A minibinder for a ribonuclease R winged-helix domain-containing protein

The starting design is a 63-residue, four-helix minibinder lying along a helical stretch of its target, a ribonuclease R winged-helix domain-containing protein from a marine sediment metagenome. Its first and fourth helices meet the target's aromatic side chains, while its acidic second and third helices face lysines and arginines. All structures and binding changes here are a computational model's predictions, not experimental observations.

Target sequence: MNTREEIINLLSKNKEPLGAKRISSELKKTNANIRKILSNLYKEGKITRAGYGKYAVLSVNVLDKLNKSVNVNVNVLDELNKSVNVEDPEAKKLINKEIRKYRKAYLQKLKASDPEAYEKMKKARREYYKRWRAKNKDYNKKWLKEYHKKHPEKFREYQNRYWLGKAMLSDQKEGDK

Starting design: QSLLDEILDKAMDMAEEGESPDDILDSLFESELYDDFMDENDDDEDEFPPALDFVRNFLKRLQ

Modelled complex:
């Protein structure tokens, strides 16, 4: 494994950005050699800067920024999620989980501070689902047929529950007269 | 008992209370139960709309 690969592996394993001094110490290489390799990796887009003299792979930089920020909006989260190229399944899970956490917190804050914007966001989300459904018309039809075949009793139970509930509401309305 | 079944049960509770499918889906999107489902399935953005769309189609088929 060459020094370039060792640097990428070290940056991928750590949960925070690292500088050349620490990387030099960990890999027992010269600081000058490490700085040169880091500069080349950055110019190639393989790593990103996370502060003065600190570097991270994109996934670690995203996690570090999310952990340190309380005001990341939904659009920033969507752009980060789309731009993340993570080969480590566990790192991908952590990033997706943190993104969902920040999205939920943002939506709760928006609902409290700007209800009109919150309603506009919900309408935009419904339009996104509509466009997605138009592109994916058959996706859930096959899945729903498979669910029905595997669990015919559960589907019947849910169907009975639905119509019994409607019947009980009709009886309650008559009784409330 | 799968997380999908728990999501369907919650959706049915809201439907029995008279909530519209759109309101049910908005509530599910923001729930911890849905977040747990997404975490368990380890899916990216392409799985996010499919789970909600399945619930929507399931509710419509019951009618």
């Amino acid at each position: 494994m060459n020094t370039r690969e060792e640097i990428i592996n070290l940056l991928s394993k750590n949960k925070e950005p690292l500088g050349a001094k620490r990387i030099s110490s960990e890999l027992k290489k010269t600081n000058a050699n490490i700085r040169k390799i880091l500069s080349n990796l950055y110019k190639e887009g393989k790593i990103t800067r996370a502060g003065y003299g600190k570097y991270a792979v994109l996934s670690v930089n995203v996690l570090d920024k999310l952990n340190k920020s309380v005001n990341v909006n939904v659009n920033v989260l969507d752009e980060l999620n789309k731009s993340v190229n993570v080969e480590d399944p566990e790192a991908k899970k952590l990033i997706n989980k943190e993104i969902r956490k920040y999205r939920k917190a943002y939506l709760q804050k928006l609902k409290a501070s700007d209800p009109e914007a919150y309603e506009k966001m919900k309408k935009a989300r419904r339009e996104y689902y509509k466009r997605w459904r138009a592109k994916n018309k058959d996706y859930n039809k096959k899945w729903l047929k498979e669910y029905h075949k595997k669990h015919p009793e559960k589907f019947r139970e849910y169907q009975n529950r639905y119509w019994l509930g409607k019947a009980m509401l009709s009886d309650q309305k008559e009784g409330d007269k | 008992q799968s997380l999908l079944d728990e999501i369907l049960d919650k959706a049915m509770d809201m439907a029995e209370e008279g909530e519209s499918p759109d309101d049910i889906l908005d509530s599910l999107f923001e729930s911890e139960l849905y977040d747990d489902f997404m975490d368990e399935n380890d899916d990216d953005e392409d799985e996010f709309p499919p789970a909600l769309d399945f619930v929507r189609n399931f509710l419509k088929r019951l009618q």

Residues numbered above 63 belong to the target, and the rest to the binder unless stated otherwise. Each mutant is made from, and compared with, the incumbent, meaning the best design so far.

What does Asp26→Glu do in the second helix?

Prediction: Computed binding goes down. Asp26 forms salt bridges with Arg125 and Arg126 and rests against Lys122, whereas the mutant cannot be placed reliably. Glutamate keeps the charge, so its extra length may be what suits this basic cluster poorly.

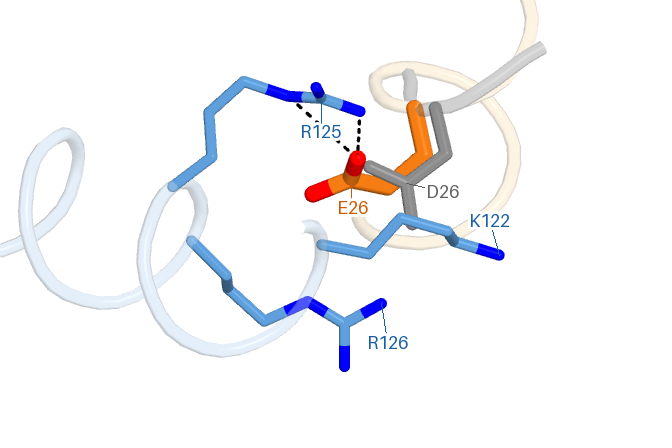
Asp26→Glu near target Lys122, Arg125 and Arg126, with the old side chain gray, the new one orange and target residues blue. Throughout, dashed lines are the polar contacts of just the one model drawn; some don't hold up in repeat predictions, and the text doesn't count them.

How does Phe54→Tyr fare in the fourth helix?

Prediction: It brings a large predicted loss. Phe54 nestles against Trp143, Leu144 and Tyr147, and the mutant's position is uncertain. The added hydroxyl may be hard to accommodate as this particular design sits.

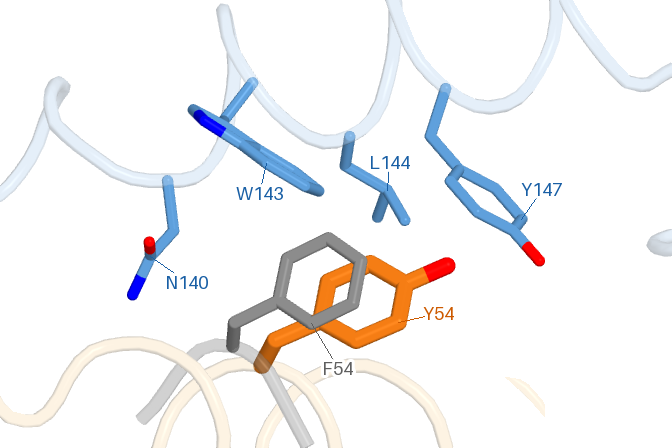
Phe54→Tyr, overlaid on the earlier pose, with target Asn140, Trp143, Leu144 and Tyr147.

What follows from Met12→Asp in the first helix?

Prediction: The mutation is predicted to be very damaging. Met12 lies against Tyr158, Arg161 and Tyr162; with aspartate, no dependable arrangement emerges. Despite the nearby arginine, a short, charged side chain is probably a poor cover for two aromatic rings.

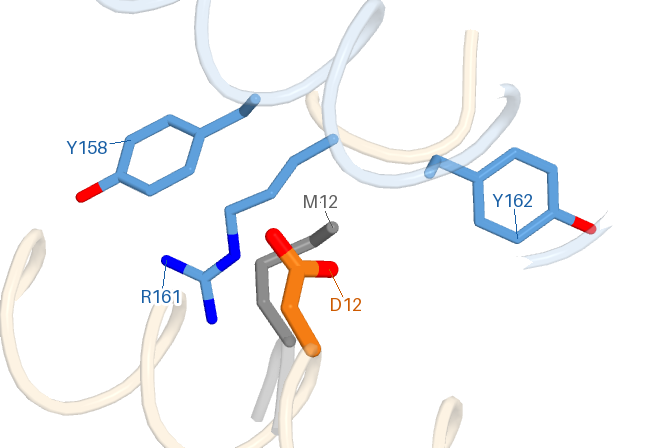
Met12→Asp, overlaid on the earlier pose, with target Tyr158, Arg161 and Tyr162.

What happens with Asp53→Glu in the fourth helix?

Prediction: It is predicted to be tolerated, but is not adopted. Glu53 keeps the contact with Trp132 and the salt bridge to Arg133, leaning on that arginine while giving up a hydrogen bond to Asn140. This site seems to accept either acid.

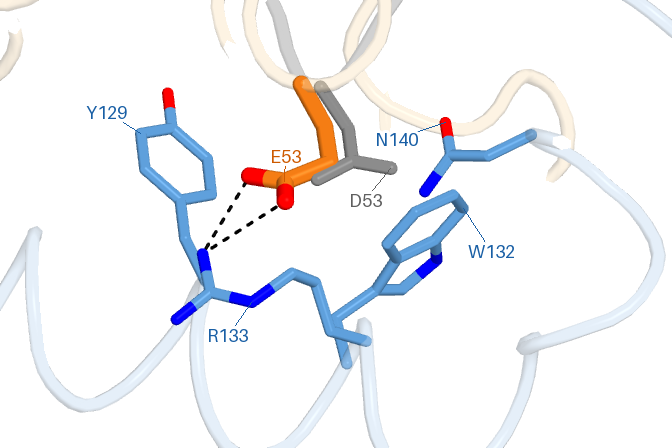
Asp53→Glu with target Tyr129, Trp132, Arg133 and Asn140.

What is the effect of Leu4→Asp/Glu30→Arg, in the first and second helices?

Prediction: Predicted binding is much weaker, and the pose becomes uncertain. Leu4 only grazes Trp143, but Glu30 hydrogen-bonds to Tyr118, makes a backbone hydrogen bond with Lys104 and pairs with Arg125. Reversing its charge could repel that arginine, though either mutation may contribute.

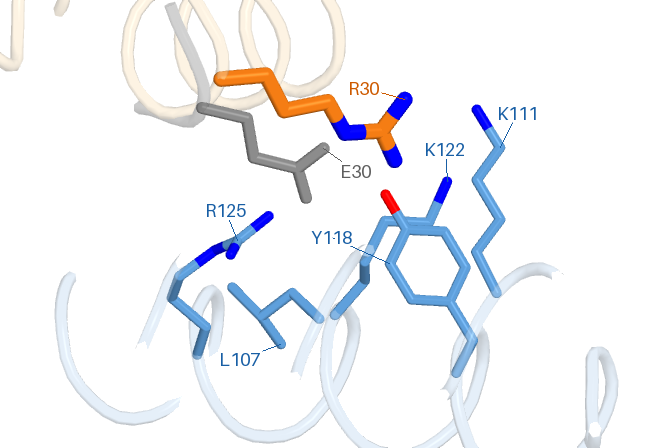
Glu30→Arg, overlaid on the earlier pose, with target Leu107, Lys111, Tyr118, Lys122 and Arg125.

What about Glu32→Val/Asn57→Gln, in the third and fourth helices?

Prediction: The pair is predicted to be harmful. Glu32 merely brushes Lys104, as Asn57 does Asn140 and Leu144, and the mutant has no trustworthy placement. Such faint contacts do not explain the result, and neither mutation can be singled out.

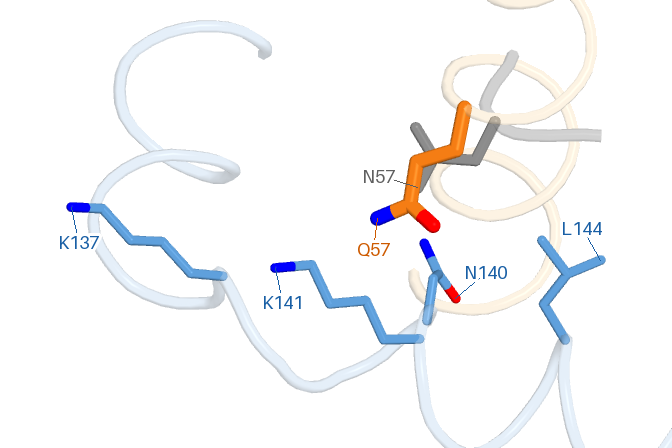
Asn57→Gln, overlaid on the earlier pose, with target Lys137, Asn140, Lys141 and Leu144.

Does Asp13→Asn, in the first helix, change anything?

Prediction: It is predicted to be harmless but no improvement, so the incumbent stays. The salt bridge to Arg161 becomes a hydrogen bond, while Asp35 and Asp42 gain salt bridges elsewhere. A charge at position 13 appears dispensable.

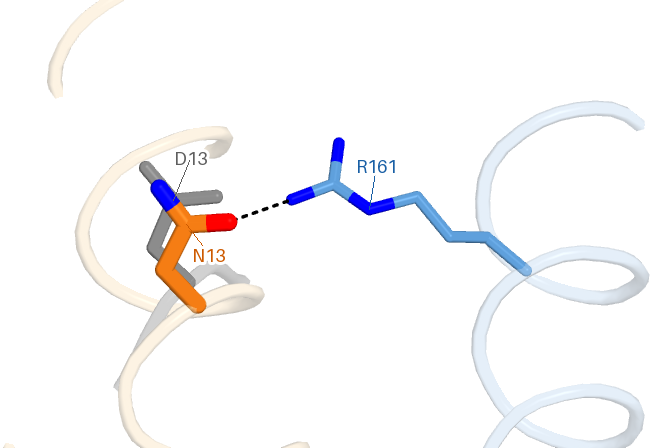
Asp13→Asn with target Arg161.

How does Glu30→Gln compare with the incumbent?

Prediction: Computed binding goes down. Glutamine resembles glutamate in shape and could still hydrogen-bond to Tyr118, but cannot form the salt bridge to Arg125. The mutant's pose is unresolved, so the importance of the charge is an inference.

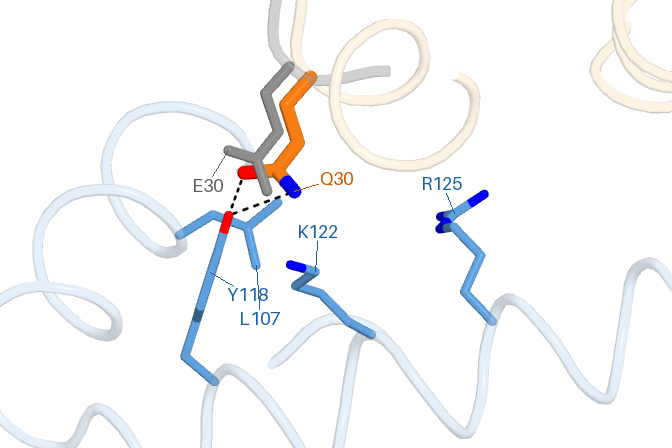
Glu30→Gln with target Leu107, Tyr118, Lys122 and Arg125.

What comes of Asp26→Gln/Asp35→Arg, in the second and third helices?

Prediction: The result is a large predicted loss. Asp26 pairs with Arg125 and Arg126, and Asp35 with Lys104; the mutant cannot be positioned with confidence. Neutralizing one acid and reversing another probably spoils the match to this positive surface, though their shares are unknown.

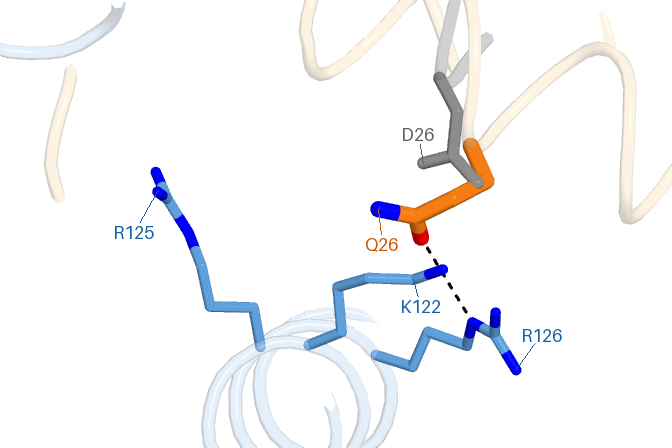
Asp26→Gln with target Lys122, Arg125 and Arg126.

What does Leu8→Met/Met12→Ile do to the first helix?

Prediction: The pair is predicted to be advantageous, and this mutant becomes the incumbent. Met8 keeps leucine's contact with Tyr158 but leaves Tyr147, while Ile12 retains methionine's partners, Tyr158, Arg161 and Tyr162. The binder shifts, bringing Ala15 against Tyr162. The reshaped nonpolar face may seat better on the tyrosines, but neither mutation can take the credit alone.

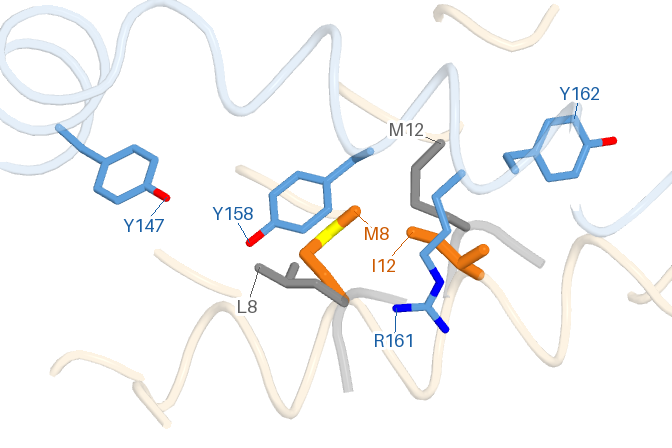
Leu8→Met/Met12→Ile with target Tyr147, Tyr158, Arg161 and Tyr162.

How does Pro50→Glu fare in the fourth helix?

Prediction: Predicted binding is weaker. Pro50 touches Tyr139, Asn140 and Trp143; Glu50 keeps the aromatic contacts and hydrogen-bonds to Trp143, but loses Asn140. The pose shifts, adding salt bridges from the second helix while Phe29 and Tyr34 lose contacts. A long, charged side chain may sit awkwardly between these rings.

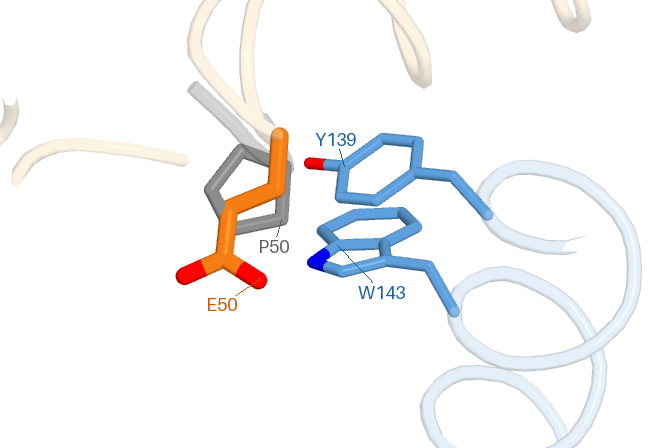
Pro50→Glu, with the old binder overlaid on the new pose, beside target Tyr139 and Trp143.

What happens with Glu30→Ile?

Prediction: It is predicted to be damaging. In this incumbent, Glu30 rests on Tyr118 and hydrogen-bonds to it. Ile30 touches Tyr118, Met121 and Lys122 but cannot make that bond. Together with the glutamine result, this suggests that an acid suits these basic surroundings better than extra nonpolar contact does.

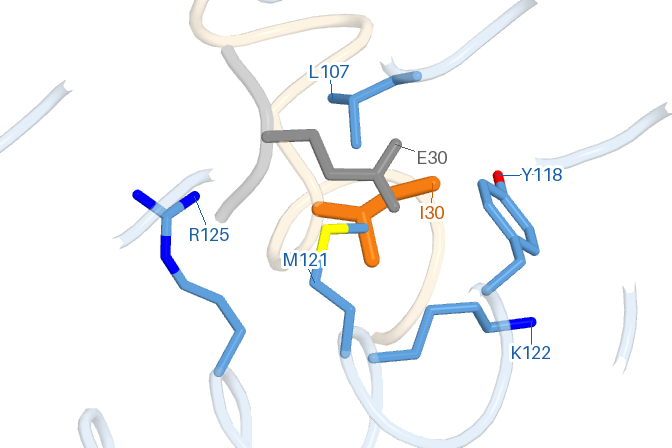
Glu30→Ile with target Leu107, Tyr118, Met121, Lys122 and Arg125.

What is the effect of Pro49→Leu in the fourth helix?

Prediction: Computed binding goes up, and Leu49 is carried forward. Pro49 touches Trp132 and makes a backbone hydrogen bond with Tyr129, whereas leucine spreads across Tyr128, Tyr129 and Trp132, plausibly filling this aromatic patch better. Elsewhere, Asp23 and Asp26 gain salt bridges to Arg126 and Arg125 respectively, while Asp9 and Asp13 lose contacts with Arg161.

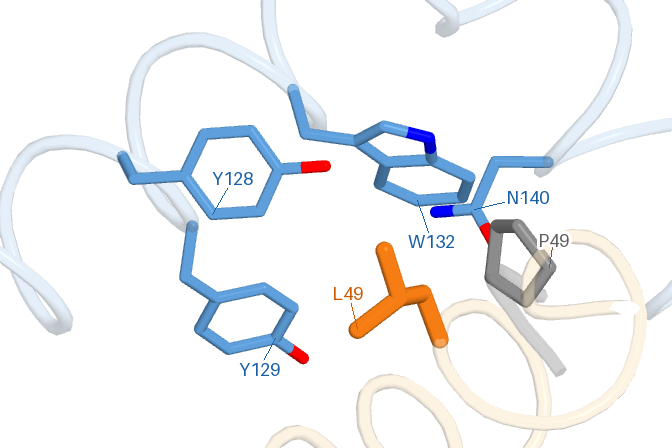
Pro49→Leu with target Tyr128, Tyr129, Trp132 and Asn140.

What does Phe54→Tyr do in the present incumbent?

Prediction: This time it is predicted to be tolerated, with no gain, so Phe54 stays. Tyr54 keeps Leu144, Tyr147 and Tyr158 but loses Phe155. The ring has different neighbors than in the starting design, which may explain why the same hydroxyl is now acceptable.

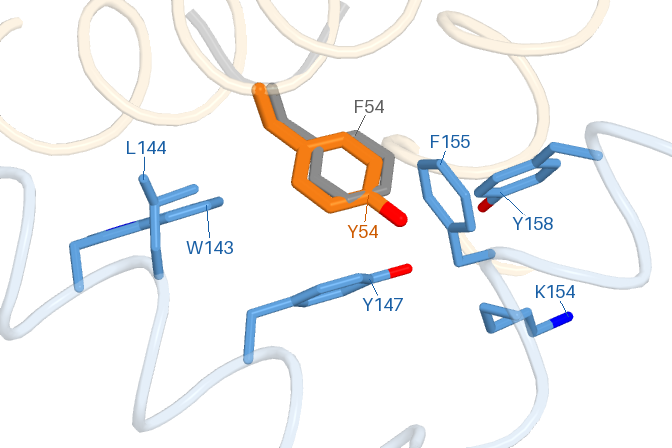
Phe54→Tyr with target Trp143, Leu144, Tyr147, Lys154, Phe155 and Tyr158.

How does Ile12→Leu compare?

Prediction: The swap gives a predicted loss. Both side chains meet Tyr158, Arg161 and Tyr162, and Asp9 and Asp13 even regain bonds to Arg161. The contacts do not explain the outcome; isoleucine's branching may simply fit more closely.

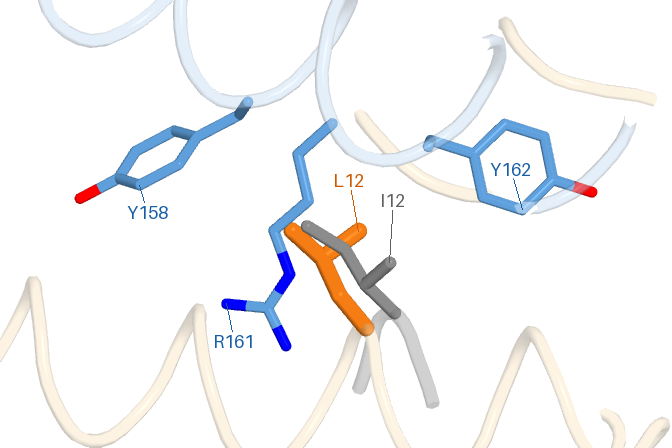
Ile12→Leu with target Tyr158, Arg161 and Tyr162.

What follows from Tyr34→Glu in the third helix?

Prediction: Computed binding goes down sharply. Tyr34 only skims Arg100 and Arg103, and Glu34 finds no lasting partner. The binder shifts, and Asp22, Asp23 and Asp26 lose their links to Arg125 and Arg126. The ring may support the binder's own fold, holding those acids in place.

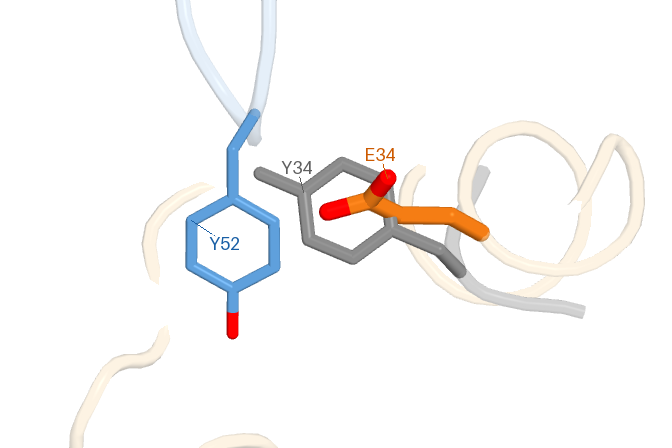
Tyr34→Glu, with the old binder overlaid on the new pose, and the target's Tyr52.

What about Phe58→Val in the fourth helix?

Prediction: It is predicted to be harmful. Phe58 lies against Phe155, Tyr158 and Gln159, while the smaller valine no longer reaches Gln159. It probably covers the aromatic pair less fully too, and new contacts elsewhere do not compensate.

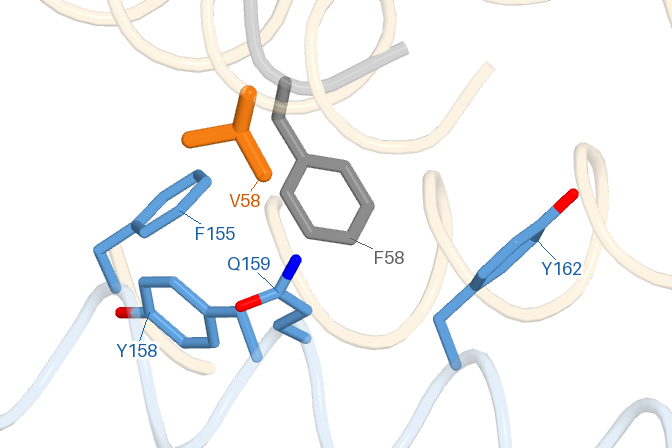
Phe58→Val with target Phe155, Tyr158, Gln159 and Tyr162.

What happens with Pro50→Thr?

Prediction: This is predicted to be helpful, and the mutant becomes the incumbent. Thr50 keeps proline's contacts with Tyr139 and Trp143, leaves Trp132 and hydrogen-bonds to Asn140. Asp53 loses its own bond to Asn140, and Asp46 settles against Trp132. Unlike glutamate, threonine is compact and uncharged, which may let it offer a polar group without crowding the rings.

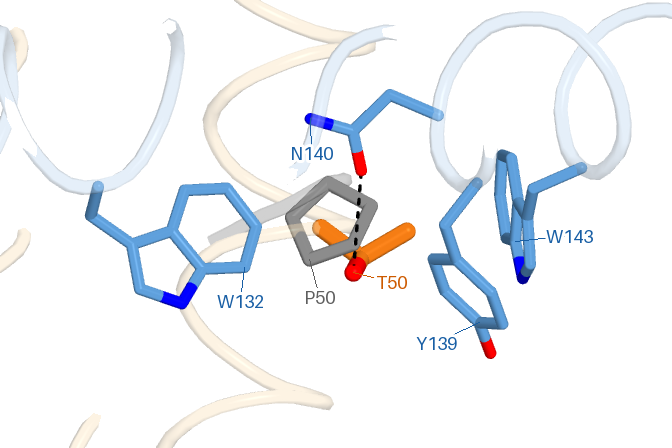
Pro50→Thr with target Trp132, Tyr139, Asn140 and Trp143.

What does Phe29→Ile/Leu49→Val do, in the second and fourth helices?

Prediction: Predicted binding is weaker, so the incumbent stands. Ile29 keeps phenylalanine's contact with Arg125 and adds Tyr129. Val49 still touches Tyr129 and Trp132, but loses Tyr128 and the backbone hydrogen bond with Tyr129. Valine's shorter reach is a plausible cause, although the two effects cannot be separated.

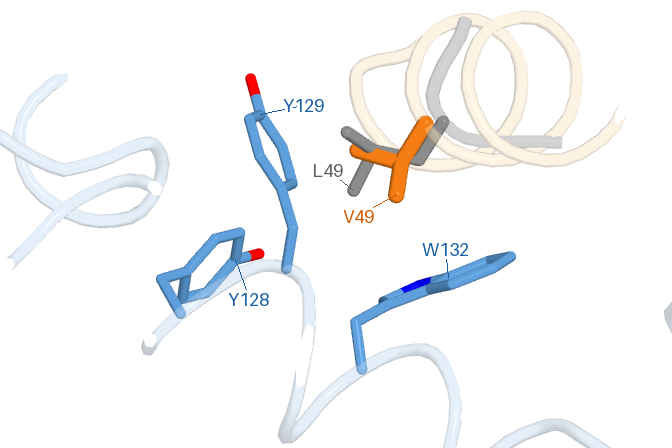
Leu49→Val with target Tyr128, Tyr129 and Trp132.

The best design overall carries Leu8→Met/Met12→Ile/Pro49→Leu/Pro50→Thr. Its predicted binding is much stronger than the starting design's, and its interface is modelled with confidence.

Final design: QSLLDEIMDKAIDMAEEGESPDDILDSLFESELYDDFMDENDDDEDEFLTALDFVRNFLKRLQ

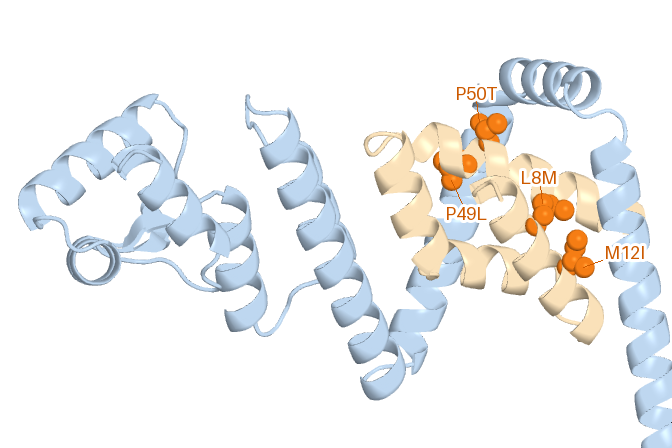
The final complex, with the target pale blue, the binder pale orange and side chains that differ from the start as orange spheres.

Against this target, the predictions favor nonpolar side chains on the aromatic patches. Met8 and Ile12 together cover the area around Tyr158 and Tyr162, with isoleucine preferred over leucine at 12. Leu49 spans Tyr128, Tyr129 and Trp132, and compact, polar Thr50 sits against Tyr139 and Trp143 while bonding to Asn140. Large rings at 54 and 58 serve the stretch from Trp143 to Gln159, with phenylalanine the safer choice at 54.

On the basic surface, the predictions favor acids: aspartate at 26 for Arg125 and Arg126, and glutamate at 30 for Tyr118 and Arg125. Asp22, Asp23, Asp35, Asp39, Asp42 and Asp43 add further salt bridges, while positions 13 and 53 accept conservative changes. The predictions argue against aspartate at 12, glutamate at 50, shrinking Phe58, lengthening Asp26 or removing the charge at 30. They also favor keeping Tyr34, whose light contact with the target understates its apparent importance.